Client: How does an antibody hold a helical surface where lysines and acidic side chains crowd around hydrophobic patches? My target is the bacterial transcriptional regulator MntR.

Target sequence: MNLSKSFEDYLETIYLIKKLNGVVRVKNVAKDLDVSMPSVTGAVKKLAGIDLVIYEKYGLIKLTKKGEKLAKEVYKKHEALFVFLTKFLGVTKEVALKEACAIEHDISDSTLKKLKKFIARR

Starting Fv: VH: QVQLVQSGAEVKKPGESLKISCKGSGYTFTSFKIGWVRQKPGKGLEWVGIINPRDSKARYSPSFQGLVTFSADKSSSTAYLQWSSLQASDTAIYYCARVQSDGASEYFDVWGQGTTVTVSS VL: QSVLTQPPSASGTPGQRVTISCSGGSSDDDYFEVNWYQQLPATAPKLLIYNNDKRPSGVSDRFSGSKSGTSASLAISGLQSVDEADYFCAADFYKMGVFLFGGGTKLTVL

Folding the sequences together gives this model.
């Protein structure tokens, strides 16, 4: 399933907040992404329409099984790129977090697998 | 020589405010983040949070979010930890530490001597 | 769900090799590297090991670190009475924005 860069960021952010706090609300996502709460609600409703999240009363957001799987895939792409940029290229942690996020949406699964193999040989 | 020197021990009552300091010397203060770590009597180490003195941006441990405030003064090379209303449960030693970043992780390479905060009625 | 688990105590006799374990737990296998801190009685912590196995300048080569998967270990060879201290593992888990300490291990030199 191919998602827009924006929707992948929302899905990953929901996943991260769930990992930290267990509970995900519109206000938490809005703060973390530095966007308005109406923008979050709009994105969450679209993600719910494709069975990736469940939007409940009082701004509560939950991941479906499908949504969690896809969110974890996006998260793991970012992690692999981060490890490559920091450990192998010497990019600072702050820059690598930002650049890994930018790259992850445009890198193919096949390229990422080759990158992971390169990292593993070293 | 890189050093972090913290302000002296404090004895306070519940509800009082407090601001403790951590002065860095022997290095470029704005090039490294400062972390804060709490240790309650007889207990282990707990991460309180981190501040970047360059831009004053802070990250707080979830357990401390909203309970403390970090600040930094570039001109005096000093970081601060502040409570608006102390509780007895805040009784602890508070360490500051310089954050080193190498590769994929951050860690605390130089520590202050600690500031003992006692909050009792 | 991230946690670092250490045994609460360990012991050894002078000259022995002692290991202290640190198990990282995350359902998602989050990437992390382990750091180790020594806290001698009534003193501030001191960095012993960073990035799993690296020693800062001034730390004795009697201290070594290792990590395999989510399990990390600090080894102290040629144990000395001055090694009696609390030892903490720590990590900053990738992209979670938090630092964690293990519960600490009190090492007794018998």
């Amino acid at each position: 399933m191919n998602l827009s860069k924006s929707f992948e960021d929302y899905l990953e952010t929901i996943y991260l907040i769930k990992k930290l706090n267990g509970v995900v609300r519109v206000k938490n996502v809005a703060k973390d992404l530095d966007v308005s709460m109406p923008s979050v609600t709009g994105a969450v409703k679209k993600l719910a329409g494709i069975d990736l999240v469940i939007y409940e009363k009082y701004g509560l957001i939950k991941l479906t099984k499908k949504g969690e799987k896809l969110a974890k895939e996006v998260y793991k792409k970012h992690e692999a790129l981060f490890v490559f940029l920091t450990k192998f290229l010497g990019v600072t942690k702050e820059v690598a977090l930002k650049e890994a996020c930018a790259i992850e949406h445009d890198i193919s699964d096949s390229t990422l697998k080759k990158l992971k193999k390169f990292i593993a040989r070293r | 020589q890189v050093q972090l020197v913290q302000s002296g021990a404090e004895v306070k009552k519940p509800g009082e405010s407090l601001k403790i300091s951590c002065k860095g010397s022997g290095y470029t203060f704005t090039s490294f983040k400062i972390g804060w770590v709490r240790q309650k009597p007889g207990k282990g180490l707990e991460w309180v949070g981190i501040i970047n003195p360059r831009d004053s941006k802070a990250r707080y441990s979830p357990s401390f979010q909203g309970l403390v405030t970090f600040s930094a003064d570039k001109s005096s090379s000093t970081a601060y930890l502040q409570w608006s209303s102390l509780q007895a449960s805040d009784t602890a030693i508070y360490y500051c530490a310089r954050v080193q970043s190498d590769g994929a992780s951050e860690y605390f390479d130089v520590w202050g001597q600690g500031t003992t905060v006692t909050v009792s009625s | 769900q991230s946690v670092l688990t250490q045994p609460p105590s360990a012991s050894g006799t002078p000259g022995q090799r002692v290991t202290i374990s640190c198990s990282g737990g995350s359902s998602d296998d989050d990437y992390f590297e382990v750091n180790w801190y020594q806290q001698l009685p009534a003193t501030a912590p001191k960095l012993l090991i960073y990035n799993n196995d690296k020693r800062p300048s001034g730390v004795s080569d009697r201290f070594s670190g290792s990590k395999s998967g989510t399990s990390a270990s600090l080894a102290i060879s040629g144990l000395q009475s001055v090694d009696e201290a609390d030892y903490f593992c720590a990590a900053d888990f990738y992209k979670m924005g938090v630092f964690l300490f293990g519960g600490g291990t009190k090492l007794t030199v018998l």

Consultant: It has to cover the patches while giving nearby charges suitable partners. Every structure and outcome here reflects a computed view of the interface, with no laboratory measurement behind it. HC and LC mark the antibody's heavy and light chains, each numbered sequentially; residues without a chain label are the target's. Each step is compared with the incumbent, the best design so far.

Client: HC Gly103 grazes Thr86 and Lys93. LC Tyr94 lies against Tyr75, His78, Glu79, Phe82 and Leu97. What happens to binding with HC G103S + LC Y94E?

Consultant: It is predicted to get much weaker, so the starting design stays. No reliable pose emerges. Swapping a ring for a carboxylate beside Glu79 and Phe82 may be costly, though the replacements are not separated.

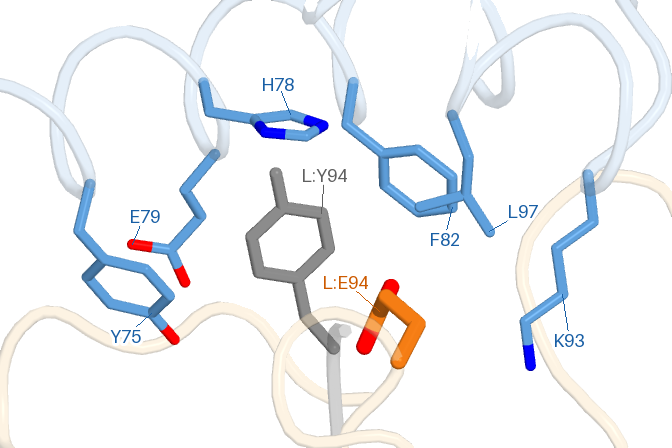
LC Y94E among Tyr75, His78, Glu79 and Phe82, with the old side chain gray, the new one orange and target residues blue. In every panel, a dashed line is a polar contact in that particular model; the text follows the consensus of the predictions, so the two can differ.

Client: At the same two positions, should HC G103T + LC Y94H bind worse than the incumbent?

Consultant: No, it should bind better, and it becomes the incumbent. HC Thr103 rests against Thr86 and Gly90 and makes a backbone hydrogen bond with Lys93. LC His94 hydrogen-bonds to His78 and Glu79 while still touching Phe82. A polar ring plausibly suits that mixed surface, but either replacement could be responsible.

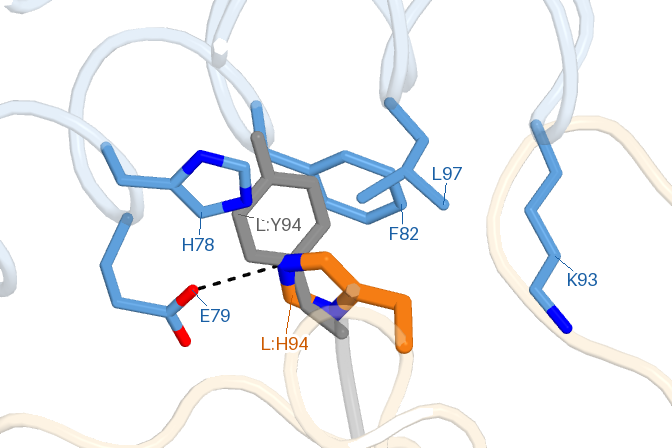
LC Y94H near His78, Glu79 and Phe82, with the old binder laid onto the new pose.

Client: LC Phe32 has no lasting target contact. Could LC F32L cost the binder some grip?

Consultant: No, the modelled grip tightens, and the leucine is kept. It makes no lasting contact either, but LC Asp28 gains a hydrogen bond to Tyr15 and contact with Tyr75, while LC Asp30 loses its Lys19 salt bridge. The effect is probably indirect, through the loop's shape.

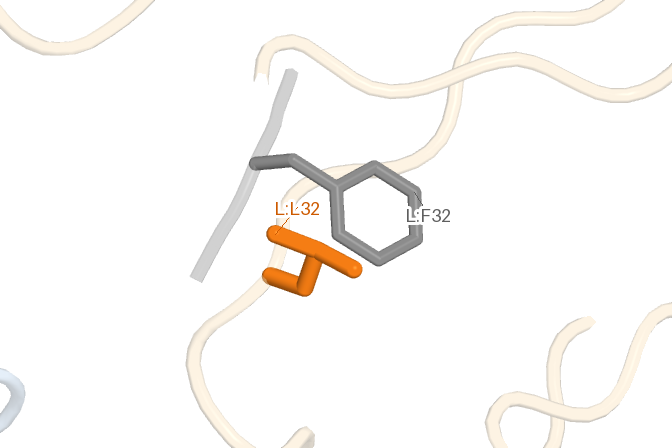
LC F32L, with no target residue close enough to draw.

Client: LC Asp29 pairs with Lys19, LC Tyr31 covers Glu79, Ala80 and Val83, and LC His94 meets Glu79, Phe82 and Leu97. True or false: LC D29Y + Y31V + H94R weakens binding.

Consultant: True, and greatly, by prediction; the incumbent stands. LC Tyr29 moves onto Glu79, Val83, Lys116 and Ile119, LC Val31 loses touch, and LC Arg94 keeps only Phe82. LC Asp28 also leaves Tyr15 and Tyr75. The first LC loop seems to rearrange, with no single replacement clearly to blame.

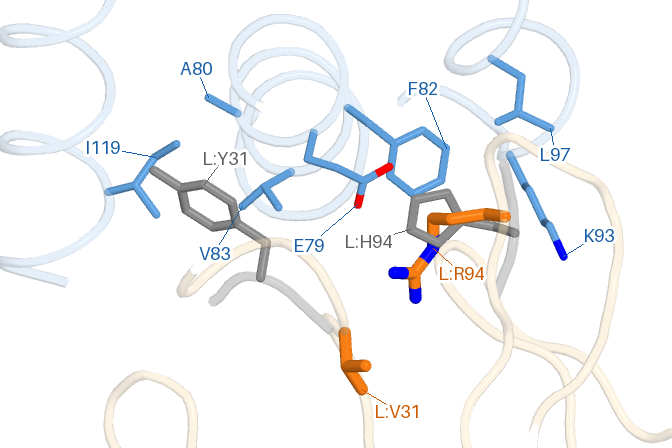
LC H94R and Y31V near Glu79, Ala80, Phe82 and Val83.

Client: LC Asp29 has that Lys19 salt bridge, and LC Val98 touches Leu20. Briefly, what is the expected effect of LC D29T + V98L?

Consultant: Diminished binding, so neither is kept. LC Leu98 still meets Leu20, but LC Thr29 only brushes Lys19. The lost charge pair is a likely cause, though the bulkier leucine may contribute.

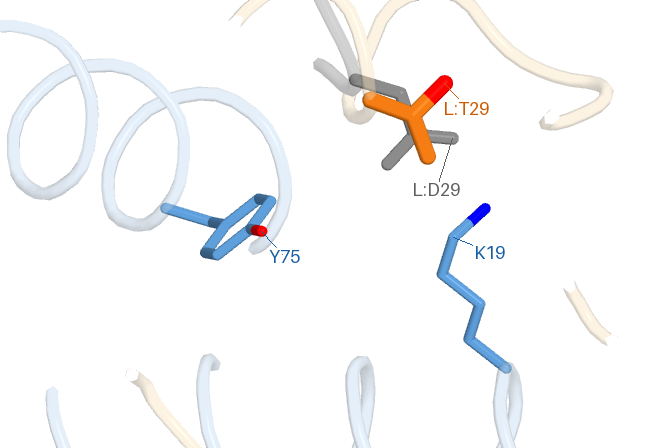
LC D29T near Lys19 and Tyr75.

Client: LC Asp30 now lacks a regular partner, LC Met96 touches Leu16 and Leu20, and LC Val98 touches Leu20. What does LC D30E + M96L + V98A do?

Consultant: Predicted binding improves, and all three carry forward. LC Glu30 forms a salt bridge with Lys116, LC Leu96 adds Ile17 and Asp32 to its contacts, and LC Ala98 retains Leu20. HC Arg59 also pairs with Asp32, although LC Asp92 lets go of Lys93. A longer acid and a snugger hydrophobic fit could both help.

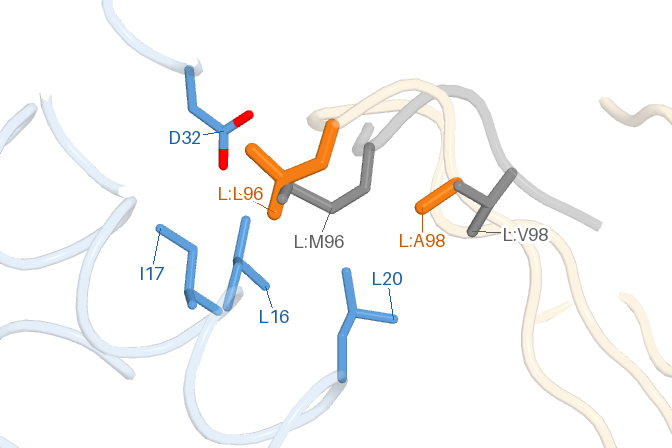
LC M96L and V98A near Leu16, Ile17, Leu20 and Asp32.

Client: LC Tyr31 lies across Glu79, Ala80, Val83 and Lys116, and LC Ala98 against Leu20. Should LC Y31P + A98V bind worse?

Consultant: Yes, far worse in the prediction, and it is dropped. The complex has no dependable pose. Valine at LC 98 was present in earlier incumbents, so suspicion falls on proline, which removes the broad ring and constrains the backbone.

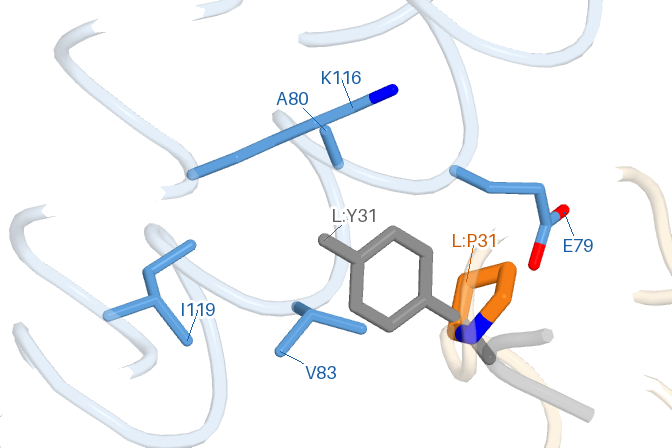
LC Y31P near Glu79, Ala80, Val83 and Lys116.

Client: Neither HC Arg54 nor LC Gly97 consistently reaches the target. Could HC R54K + LC G97Q loosen the grip?

Consultant: No, the computed grip tightens, giving a new incumbent. HC Lys54 stays clear of the target and LC Gln97 just skims Leu97. Elsewhere, HC Ser101 hydrogen-bonds to Lys93 and LC Leu100 meets Leu20. The replaced residues' own contacts do not explain the gain.

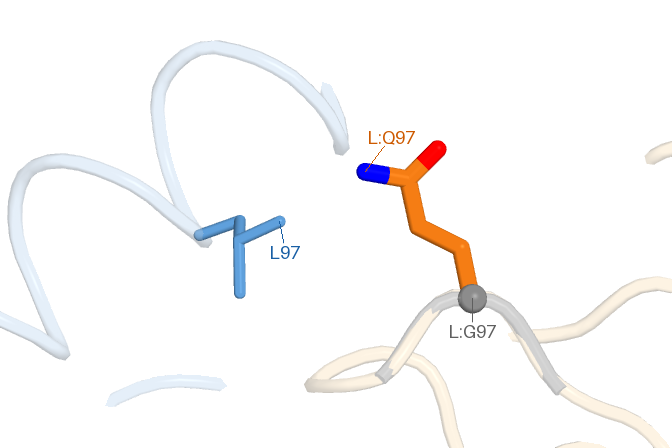
LC G97Q beside the target's Leu97.

Client: HC Thr103 sits against Thr86 and Lys87. True or false: HC T103S makes a weaker binder.

Consultant: False; predicted binding hardly shifts, and threonine stays. Serine touches those residues and Lys93 only lightly, so the methyl group seems dispensable. That also points to LC Y94E as the likelier problem in the first step.

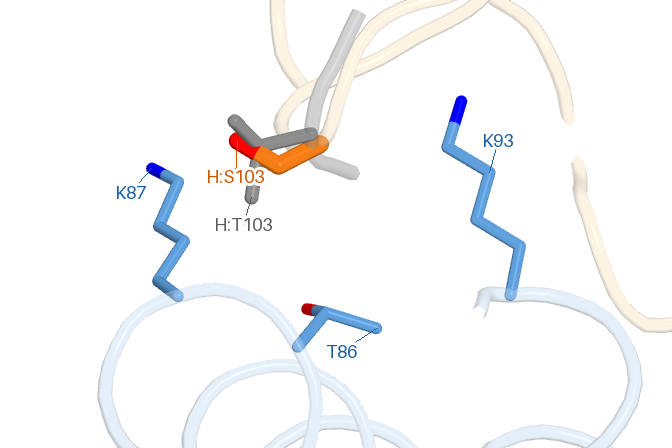
HC T103S near Thr86, Lys87 and Lys93.

Client: LC Ser27 hydrogen-bonds to Lys76. LC Asp28 hydrogen-bonds to Tyr15 and lies against Tyr75 and Lys76. LC Phe99 grazes Leu20. What is expected of LC S27A + D28N + F99E?

Consultant: Sharply diminished binding, so the incumbent remains. LC Ala27 and LC Glu99 make no lasting contact, and LC Asn28 only skims Tyr15, Lys72 and Lys76. Losing two hydrogen bonds and an acid near lysines could explain it, as could putting charge near Leu20.

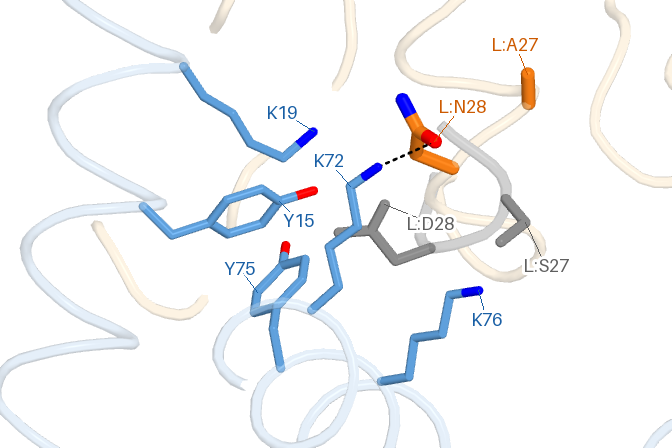
LC D28N and S27A near Tyr15, Lys72, Tyr75 and Lys76.

Client: LC Glu30 pairs with Lys116. What happens with LC E30T?

Consultant: Predicted binding weakens, and glutamate stays. Threonine finds no partner, and LC Tyr31 loses Lys116 and Ile119. This single replacement suggests that the long acid both secures Lys116 and helps seat the neighboring ring.

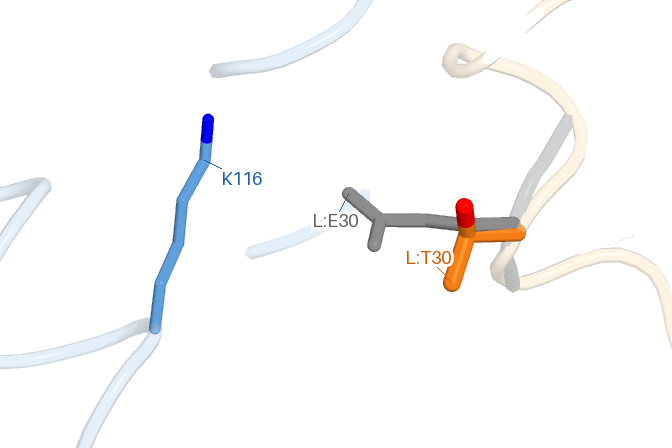
LC E30T near Lys116.

Client: HC Ser101 hydrogen-bonds to Lys93, and LC Tyr31 spans Glu79, Ala80, Val83, Lys116 and Ile119. Should HC S101D + LC Y31V bind worse?

Consultant: Yes, it should bind far worse, and is set aside. HC Asp101 gains a salt bridge with Lys93, but LC Val31 keeps only Val83, and LC Ser27 and LC Asp28 lose Lys76. Valine is probably too small for this surface, though it is never tried alone.

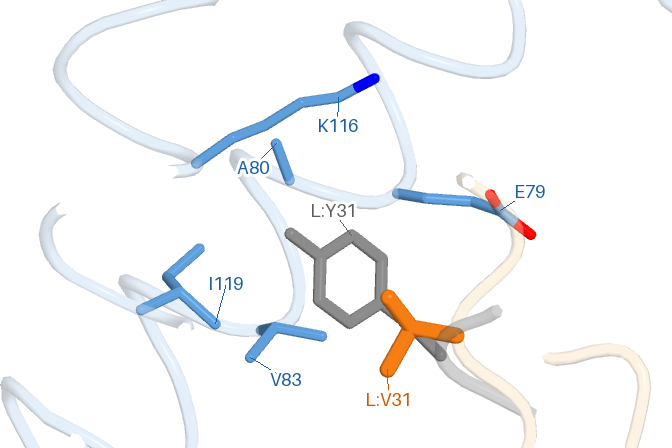
LC Y31V near Glu79, Ala80, Val83, Lys116 and Ile119.

Client: LC Lys95 runs past Leu16, His78 and Cys101 and forms salt bridges with Glu12 and Glu104. Could LC K95R cost some grip?

Consultant: No, the modelled grip stays much as before, and lysine remains. Arginine keeps the packing and the Glu12 bridge, trades Glu104 for Asp32, and hydrogen-bonds to Thr13. Either long, positive side chain seems to suit this acidic pocket.

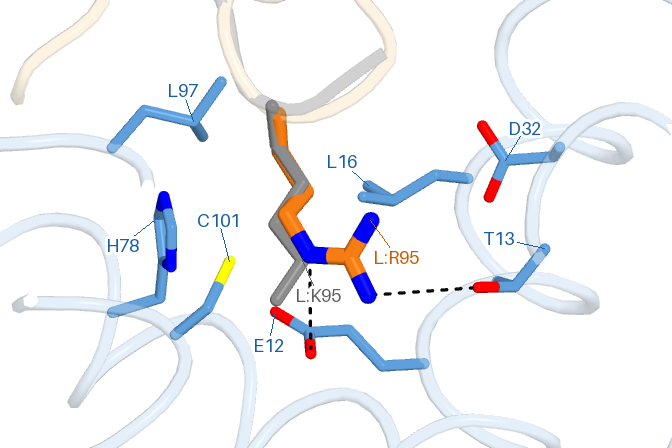
LC K95R near Glu12, Thr13, Leu16, Asp32 and His78.

Client: LC Tyr31 and LC Lys95 have the contacts just described. True or false: LC Y31F + K95T weakens binding.

Consultant: True, with a large predicted loss, so neither carries forward. LC Phe31 keeps all the tyrosine's contacts except Ile119. LC Thr95 touches Leu16 and hydrogen-bonds to His78, but both salt bridges disappear. The missing charge is the likelier cause, although the tyrosine hydroxyl may matter too.

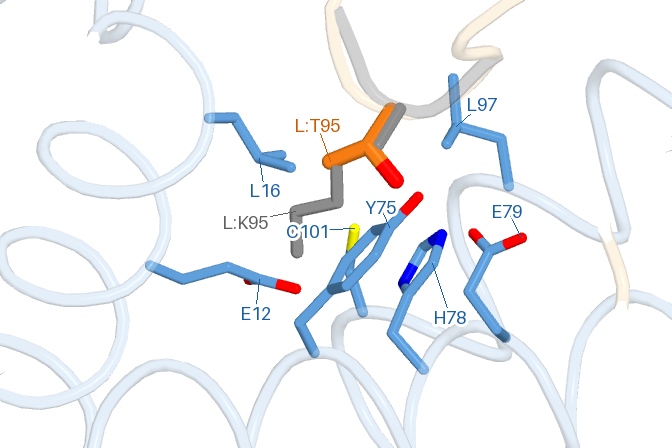
LC K95T near Glu12, Leu16, His78 and Cys101.

Client: LC His94 hydrogen-bonds to His78 and Glu79 and touches Phe82. What is the expected effect of LC H94R alone?

Consultant: Essentially none, so histidine stays. Arginine gives up His78 but forms a salt bridge with Glu79 and keeps Phe82, apparently an even trade. The earlier loss with LC D29Y + Y31V + H94R therefore more likely comes from the other two replacements.

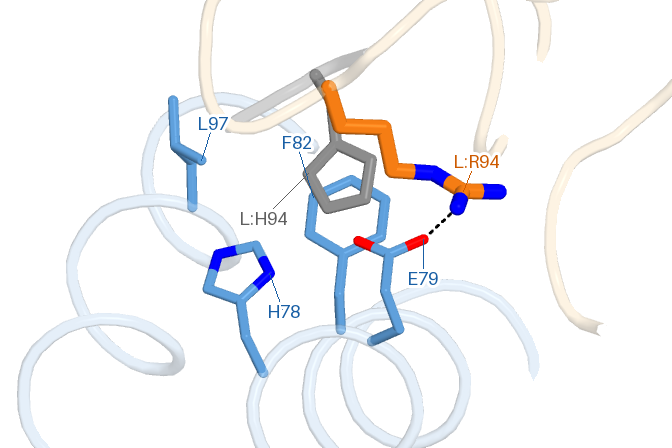
LC H94R near His78, Glu79 and Phe82.

Client: Which design is best overall?

Consultant: The one carrying HC R54K + G103T and LC D30E + F32L + Y94H + M96L + G97Q + V98A. It is predicted to bind far better than the start, with a confidently modelled interface.

Final sequence: VH: QVQLVQSGAEVKKPGESLKISCKGSGYTFTSFKIGWVRQKPGKGLEWVGIINPKDSKARYSPSFQGLVTFSADKSSSTAYLQWSSLQASDTAIYYCARVQSDTASEYFDVWGQGTTVTVSS VL: QSVLTQPPSASGTPGQRVTISCSGGSSDDEYLEVNWYQQLPATAPKLLIYNNDKRPSGVSDRFSGSKSGTSASLAISGLQSVDEADYFCAADFHKLQAFLFGGGTKLTVL

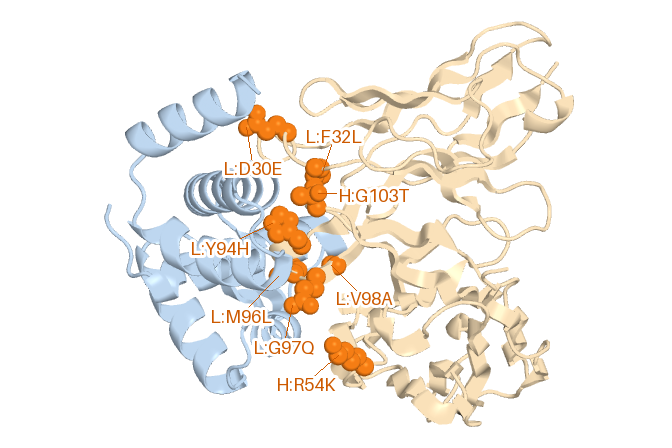
The final complex, with the target pale blue, the binder pale orange and side chains that differ from the start as orange spheres.

Client: What does this target want from a binder?

Consultant: The predictions favor an interface carried mainly by two LC loops. In the first, they favor a hydrogen-bonding residue at LC 27 and acids at LC 28 to 30, facing Tyr15, Lys19, Lys76 and Lys116. Glutamate at LC 30 has the most direct support. Tyrosine at LC 31 covers the surface from Glu79 to Ile119, and leucine is preferred to phenylalanine behind it at LC 32.

In the third loop, they favor histidine or arginine at LC 94 beside Glu79 and Phe82, lysine or arginine at LC 95 for Glu12 and its acidic neighbors, and modest hydrophobic side chains at LC 96 and 98 against Leu16, Ile17 and Leu20. HC 101 to 105 add contacts around Thr86, Lys87 and Lys93, with threonine or serine acceptable at HC 103.

They argue against neutralizing the first loop's acids, shrinking LC Tyr31, placing an acid at LC 94 or removing the charge at LC 95, though most of those warnings rest on combined replacements.